Designing a nanobody against BolA

The target is a BolA protein from Chytridiomycetes, possibly a single domain of it. The binder is a 117-residue nanobody, numbered sequentially along its chain rather than by an antibody scheme. All structures and binding outcomes here are computed, with no experimental measurements behind them.

Target sequence: MPGPMYSRIEEKLRTALQPTTLEIVDDSAKHKGHAAMRGVTGGETHFRVTAVSPKFEGKPAVQRHKLVYEILDQELKNGLHALSITAKTPAEYQKLQGS

Starting nanobody: EVQLVESGGGLVQPGGSLRLSCVGSGRNASILFAGWYRQAPGQEPEFLARILDGDFPLYADSVKGRFTISRDLAKSTVYLQMDYLKPEDTAVYYCNAVGALTWEEAWGQGTQVTVSS

Computed backbone of the complex, before any changes:
């Protein structure tokens, strides 16, 4: 069952990007606890996202990553520590599937 | 595993500046998604800044415009430049980061910053 961070990421990305493909993987790793920082190291902290959306057309990769970060601004401030992004247009994604 | 060490804390007058450093070392010294937090006595830990993929910085509203995060990948070091310091910035400052090889998160031991009024 996906947790609350997974669900928030999915909802926000689907709403903002209307993607033709969206894959979200909770890739959280166990990490050393720091007693003073225990409350900031929740269970869903590391994600890998593949988003395929026509909203990426005309944007270089840096601008696509920036858009995703802006969509997930609150999550990145509140428990989402690491986010790997693969952001493609549908045409780019079709080419990867054929080659 | 990655090991992180903060440095650069100290005593400074209000309006002054400090630059904190966070150096990664160990088996997986390359670091990603480095962030800074602080904790004052009797308060909850506070997120300050994180440097995201593509060197995209993210700041808490409380420090935006006064703090600047940056990194030097060759030195496995992340910096927090703190300008216009106020007494309410007094806290222990911690860095965290993810090791690039294993995606293992680590935290430093903390460095004290004191802004005397």

The site on the target includes a helical stretch from A61 to K77, strand residues H46 to R48 and A82 to S84, and nearby residues such as H31, M37 and H81. Each design makes one edit to the parent sequence, meaning the best nanobody so far, and is compared with it.

Briefly, what does E104D in CDR3 do to binding?

Prediction: It improves it. E104 has no steady target contact, while the shorter D104 keeps the charge and just grazes target H31. Neighbouring binder W103 also gains contact with target F47, so the benefit may come from how the loop settles. E104D is carried forward.

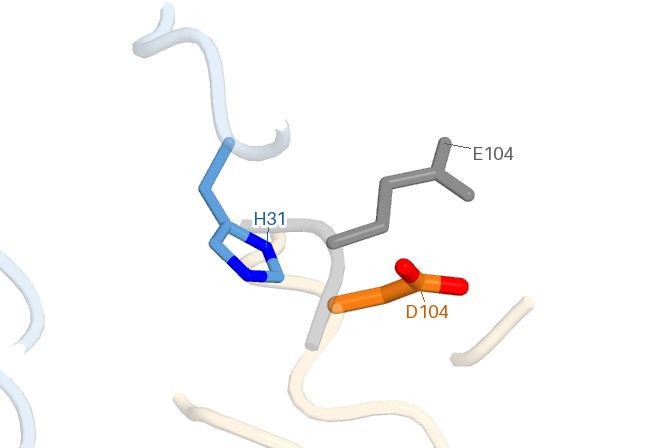
E104D beside target H31, with the old side chain in gray, the new one in orange and target residues in blue. Throughout, dashed lines are the polar contacts of just the one model drawn; a bond that most other predictions lack is treated as absent in the text.

Would one anticipate G54F, in CDR2, to bind less well than the parent sequence?

Prediction: No, one would anticipate far better binding. Glycine has no side chain and makes no steady contact here. F54 lies against target A61, V62 and H65, and covering this largely nonpolar helical patch with a ring probably explains the gain. G54F joins the parent sequence.

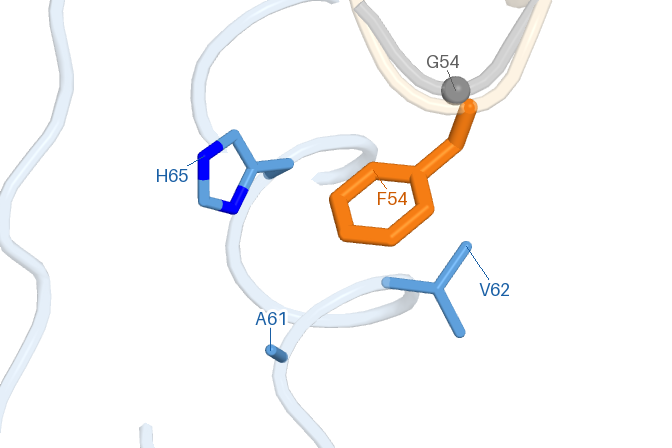
G54F with target A61, V62 and H65.

Does F56E, also in CDR2, weaken or strengthen the binder's grip?

Prediction: It weakens it greatly. F56 rests against target K66 and Y69, whereas the variant has no reliable modelled pose. Glutamate might seem a partner for lysine, but it probably sacrifices nonpolar packing and brings negative charge near target E70. The edit is dropped.

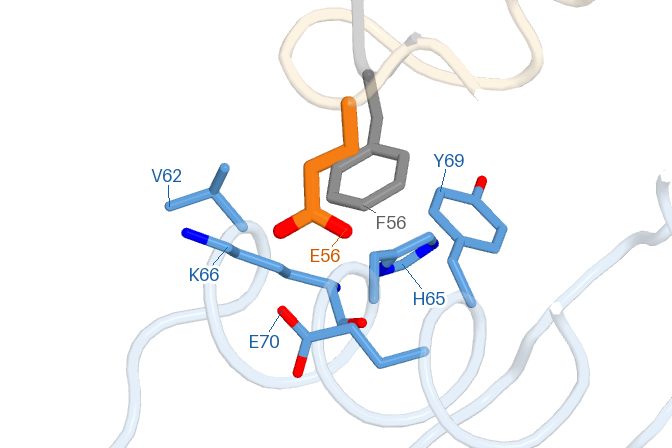
F56E laid onto the earlier design's pose, with target V62, H65, K66, Y69 and E70.

What does L52A in CDR2 mean for binding?

Prediction: It impairs it severely. L52 touches target Y69 and L76, but alanine reaches only Y69. Binder D53 and W103 also lose backbone hydrogen bonds to the target, though some packing appears elsewhere. The small side chain probably leaves a hydrophobic space underfilled. L52 stays.

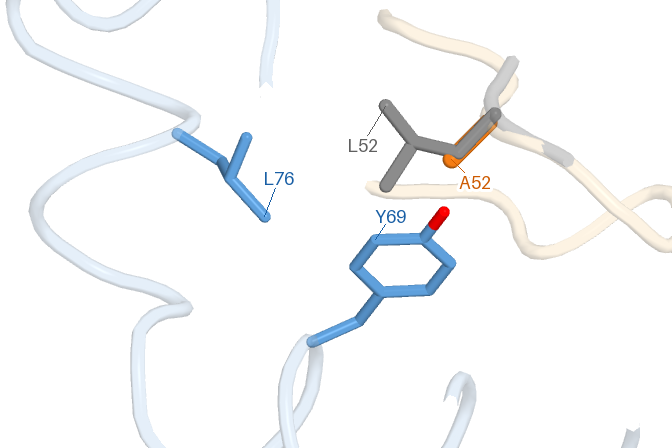
L52A with target Y69 and L76.

Should one expect weaker binding from F56Y?

Prediction: No, comparable binding is expected. Tyrosine keeps the ring and meets target K66 and Y69 as phenylalanine does. Its hydroxyl adds no evident contact, and the parent sequence is unchanged.

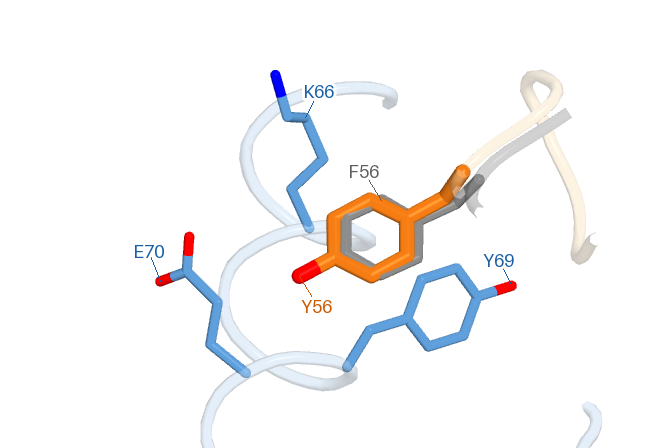
F56Y with target K66, Y69 and E70.

Does L52I loosen or tighten the hold on the target?

Prediction: It loosens it greatly. Isoleucine keeps target Y69 but misses L76, while binder D53 loses its backbone hydrogen bond to Y69 and binder F54 leaves target A61. Isoleucine matches leucine in size but branches nearer the backbone, so shape appears to matter as well as hydrophobicity. The edit is dropped.

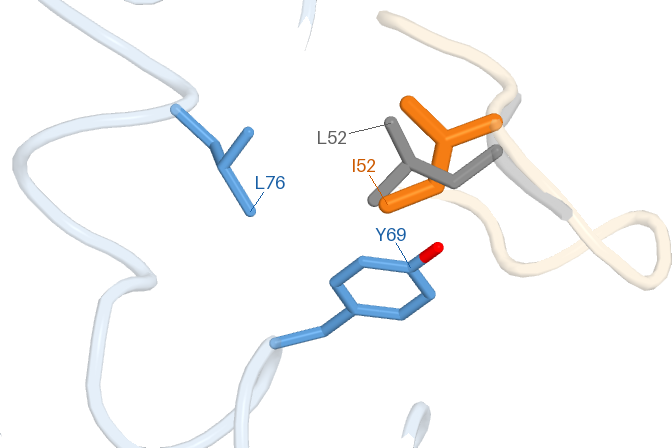
L52I with target Y69 and L76.

In brief, how does D53E in CDR2 affect binding?

Prediction: It has essentially no effect. Both residues hydrogen bond to target Y69 through the backbone. The longer glutamate also touches and hydrogen bonds to target H65, but an exposed polar bond may gain little over bonding to water. D53 stays.

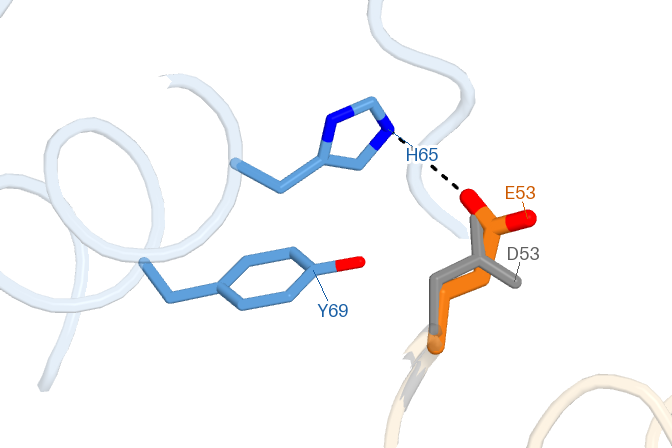
D53E with target H65 and Y69.

Would one anticipate W103L, in CDR3, to bind less well than the parent sequence?

Prediction: No, comparable binding is anticipated. W103 spreads over target D27, H31, H46, F47, R48, A82 and S84, with backbone hydrogen bonds to H31 and H46. Leucine keeps only the bond to H46. New bonds from binder R50 to the backbone of target L80 and H81 may compensate, but the contacts do not fully explain this tolerance. The edit is not kept.

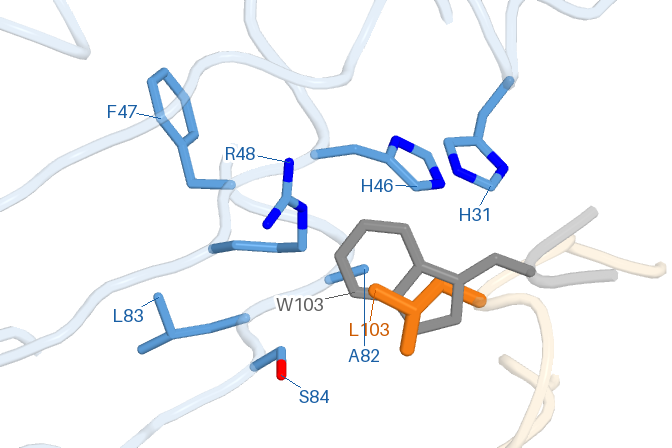
W103L with target H31, H46, F47, R48, A82, L83 and S84.

Does N96I in CDR3 weaken or strengthen the grip?

Prediction: Neither, the grip is essentially unchanged. Asparagine and isoleucine both only brush target H81, and contacts elsewhere are both gained and lost. This position seems too peripheral for added hydrophobicity to pay. N96 stays.

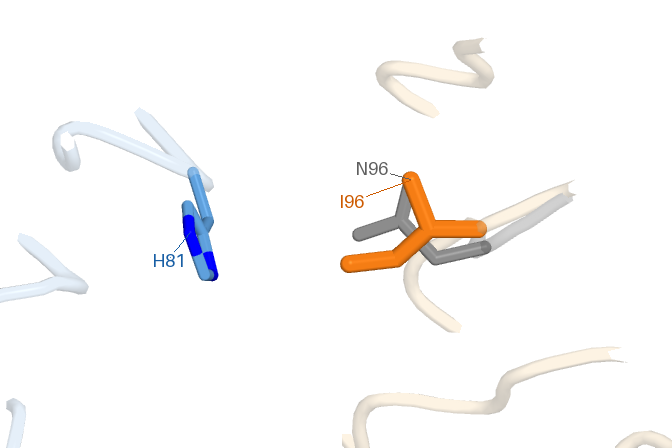
N96I with target H81.

Briefly, what does L52D do to binding?

Prediction: It impairs it severely. Leucine's contacts with target Y69 and L76 give way to a model with no dependable pose. A short, charged side chain is probably costly to bury against these residues. The edit is dropped.

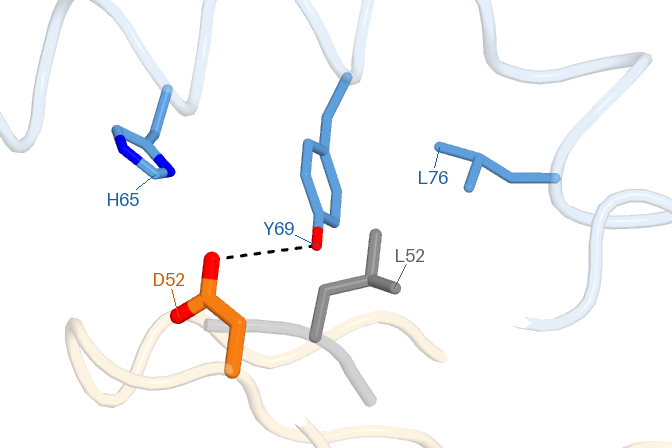
L52D with target H65, Y69 and L76.

Should one expect L52Q to bind less well than the parent sequence?

Prediction: Yes, far weaker binding is expected. Glutamine touches target Y69 but not L76, and binder Y59 and W103 lose backbone hydrogen bonds to target K77 and H46. New bonds from binder R50 do not rescue it. An uncharged polar group seems a poor substitute too, and L52 stays.

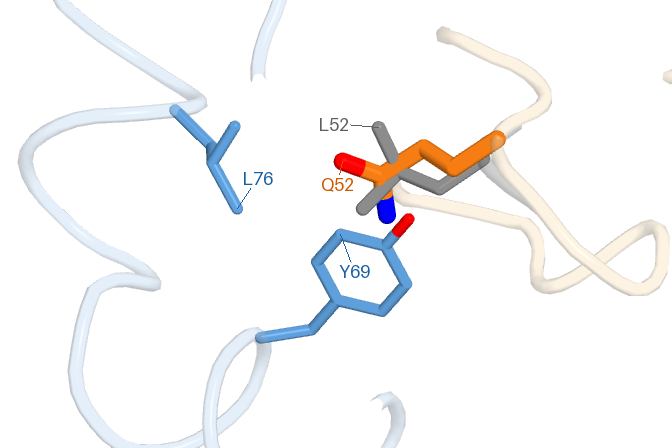
L52Q with target Y69 and L76.

Does F56I loosen or tighten the hold?

Prediction: Neither, it is about the same. Isoleucine keeps the contacts with target K66 and Y69. Together with the tyrosine and glutamate results, this suggests that position 56 needs uncharged bulk, with the ring optional. The parent sequence keeps F56.

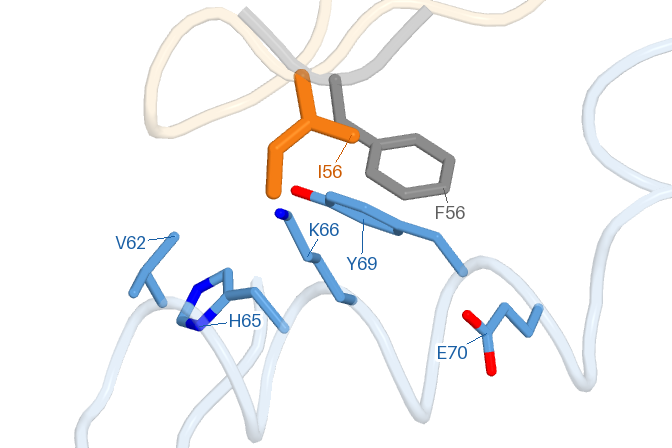
F56I with target V62, H65, K66, Y69 and E70.

What does E105F in CDR3 mean for binding?

Prediction: It impairs it. E105 touches target H46 and H81 and hydrogen bonds to H81. Phenylalanine lies against target H31 and H46 instead and cannot make that side-chain bond. Its loss may explain the decline, although binder R50 and Y59 also lose bonds to target L76 and K77. E105 stays.

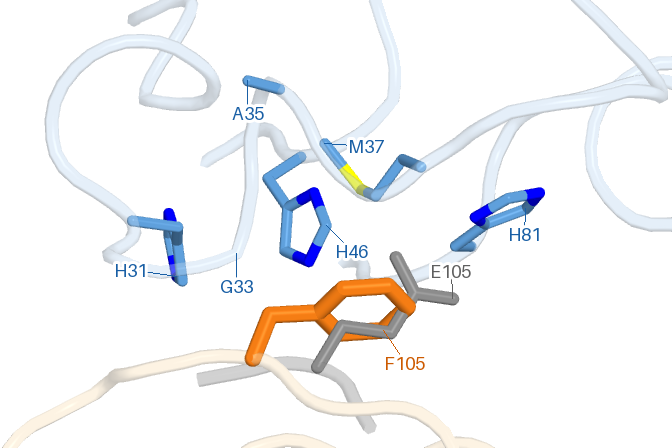
E105F with target H31, G33, A35, M37, H46 and H81.

Would one anticipate weaker binding from D53N?

Prediction: No, comparable binding is anticipated. Asparagine removes the charge but preserves the hydrogen bond to target Y69. That bond uses the binder's backbone, which may be why aspartate, glutamate and asparagine fare alike. The edit is not kept.

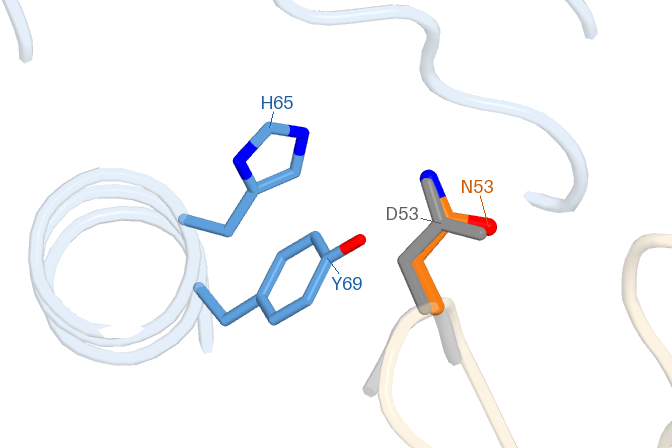
D53N with target H65 and Y69.

Does W103F weaken or strengthen the grip?

Prediction: It strengthens it. Phenylalanine keeps the backbone hydrogen bonds to target H31 and H46 and most of tryptophan's packing, giving up target D27 and adding L83. Binder F33 and R50 gain contacts too, but they do so with W103L as well, without net benefit. The smaller ring may simply fit the strands better. W103F is carried forward.

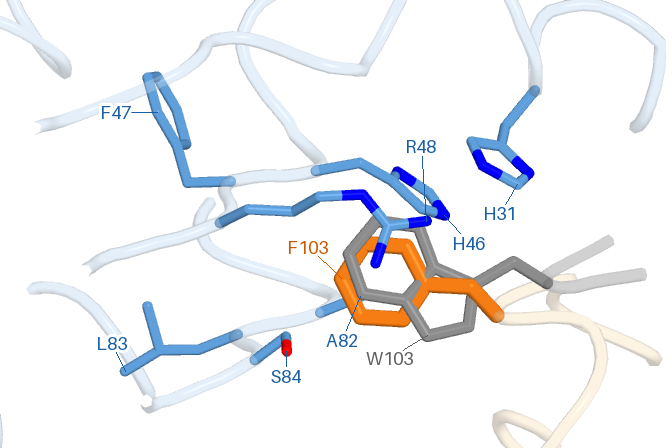
W103F with target H31, H46, F47, R48, A82, L83 and S84.

In brief, how does L58I in CDR2 affect binding?

Prediction: It impairs it. Both side chains touch target L76 and K77, so the direct contacts do not explain the difference. Binder Y59 loses its backbone hydrogen bond to K77, and binder F33 and F56 lose contact with target Y69 and E70 respectively. The altered branching may shift the neighbouring residues. L58 stays.

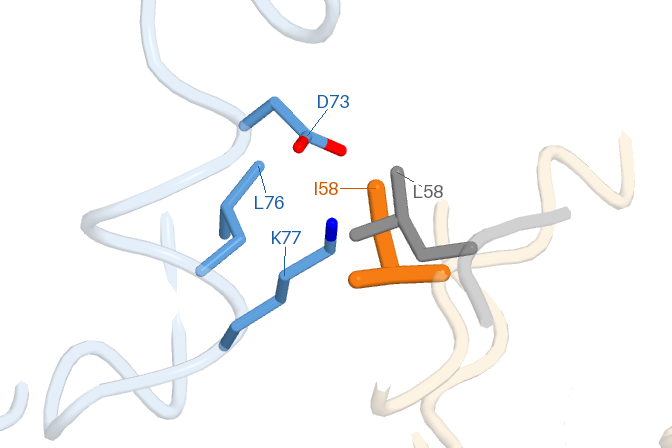
L58I with target D73, L76 and K77.

With F103 now in the parent sequence, should one expect F56Y to weaken binding?

Prediction: No, comparable binding is again expected. F56 here touches target K66, Y69 and E70, and tyrosine keeps the first two. The shared ring probably preserves the packing that matters. F56 stays.

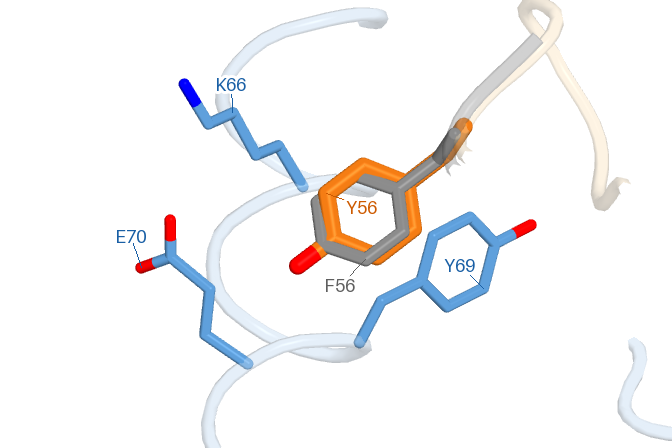
F56Y in the F103 background, with target K66, Y69 and E70.

The best design overall carries E104D, G54F and W103F. It has a confidently modelled interface and is predicted to bind far better than the starting nanobody.

Final nanobody: EVQLVESGGGLVQPGGSLRLSCVGSGRNASILFAGWYRQAPGQEPEFLARILDFDFPLYADSVKGRFTISRDLAKSTVYLQMDYLKPEDTAVYYCNAVGALTFDEAWGQGTQVTVSS

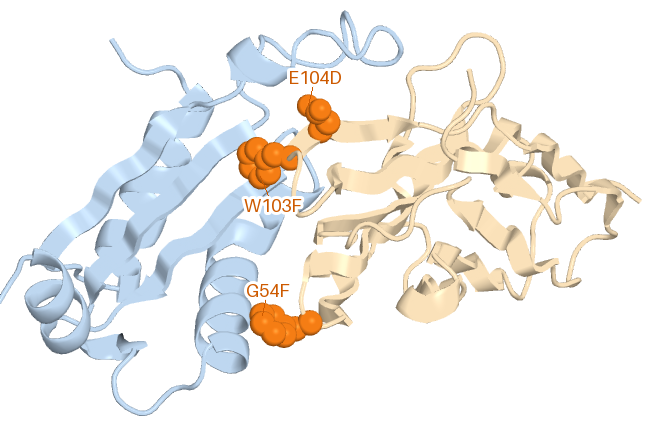
The whole final complex, with the target in pale blue, the binder in pale orange and the side chains that differ from the start as orange spheres.

Along the target's helical stretch, the predictions favor well-shaped nonpolar side chains from CDR2. They favor phenylalanine at binder position 54, covering target A61, V62 and H65, and leucine at 52 and 58. Position 52 rejects every substitute tried, although L52 touches only Y69 in the final model, so reaching L76 cannot be the whole explanation. Position 56 accepts phenylalanine, tyrosine or isoleucine against target K66 and Y69, while 53 tolerates each polar residue tried.

Around the target's strands and histidines, the predictions favor phenylalanine at binder position 103, aspartate at 104, which hydrogen bonds to target H31 in the final model, and glutamate at 105, bonded to target H81. They argue against acidic residues at 52 or 56, small or polar residues at 52, isoleucine at 52 or 58, and phenylalanine at 105.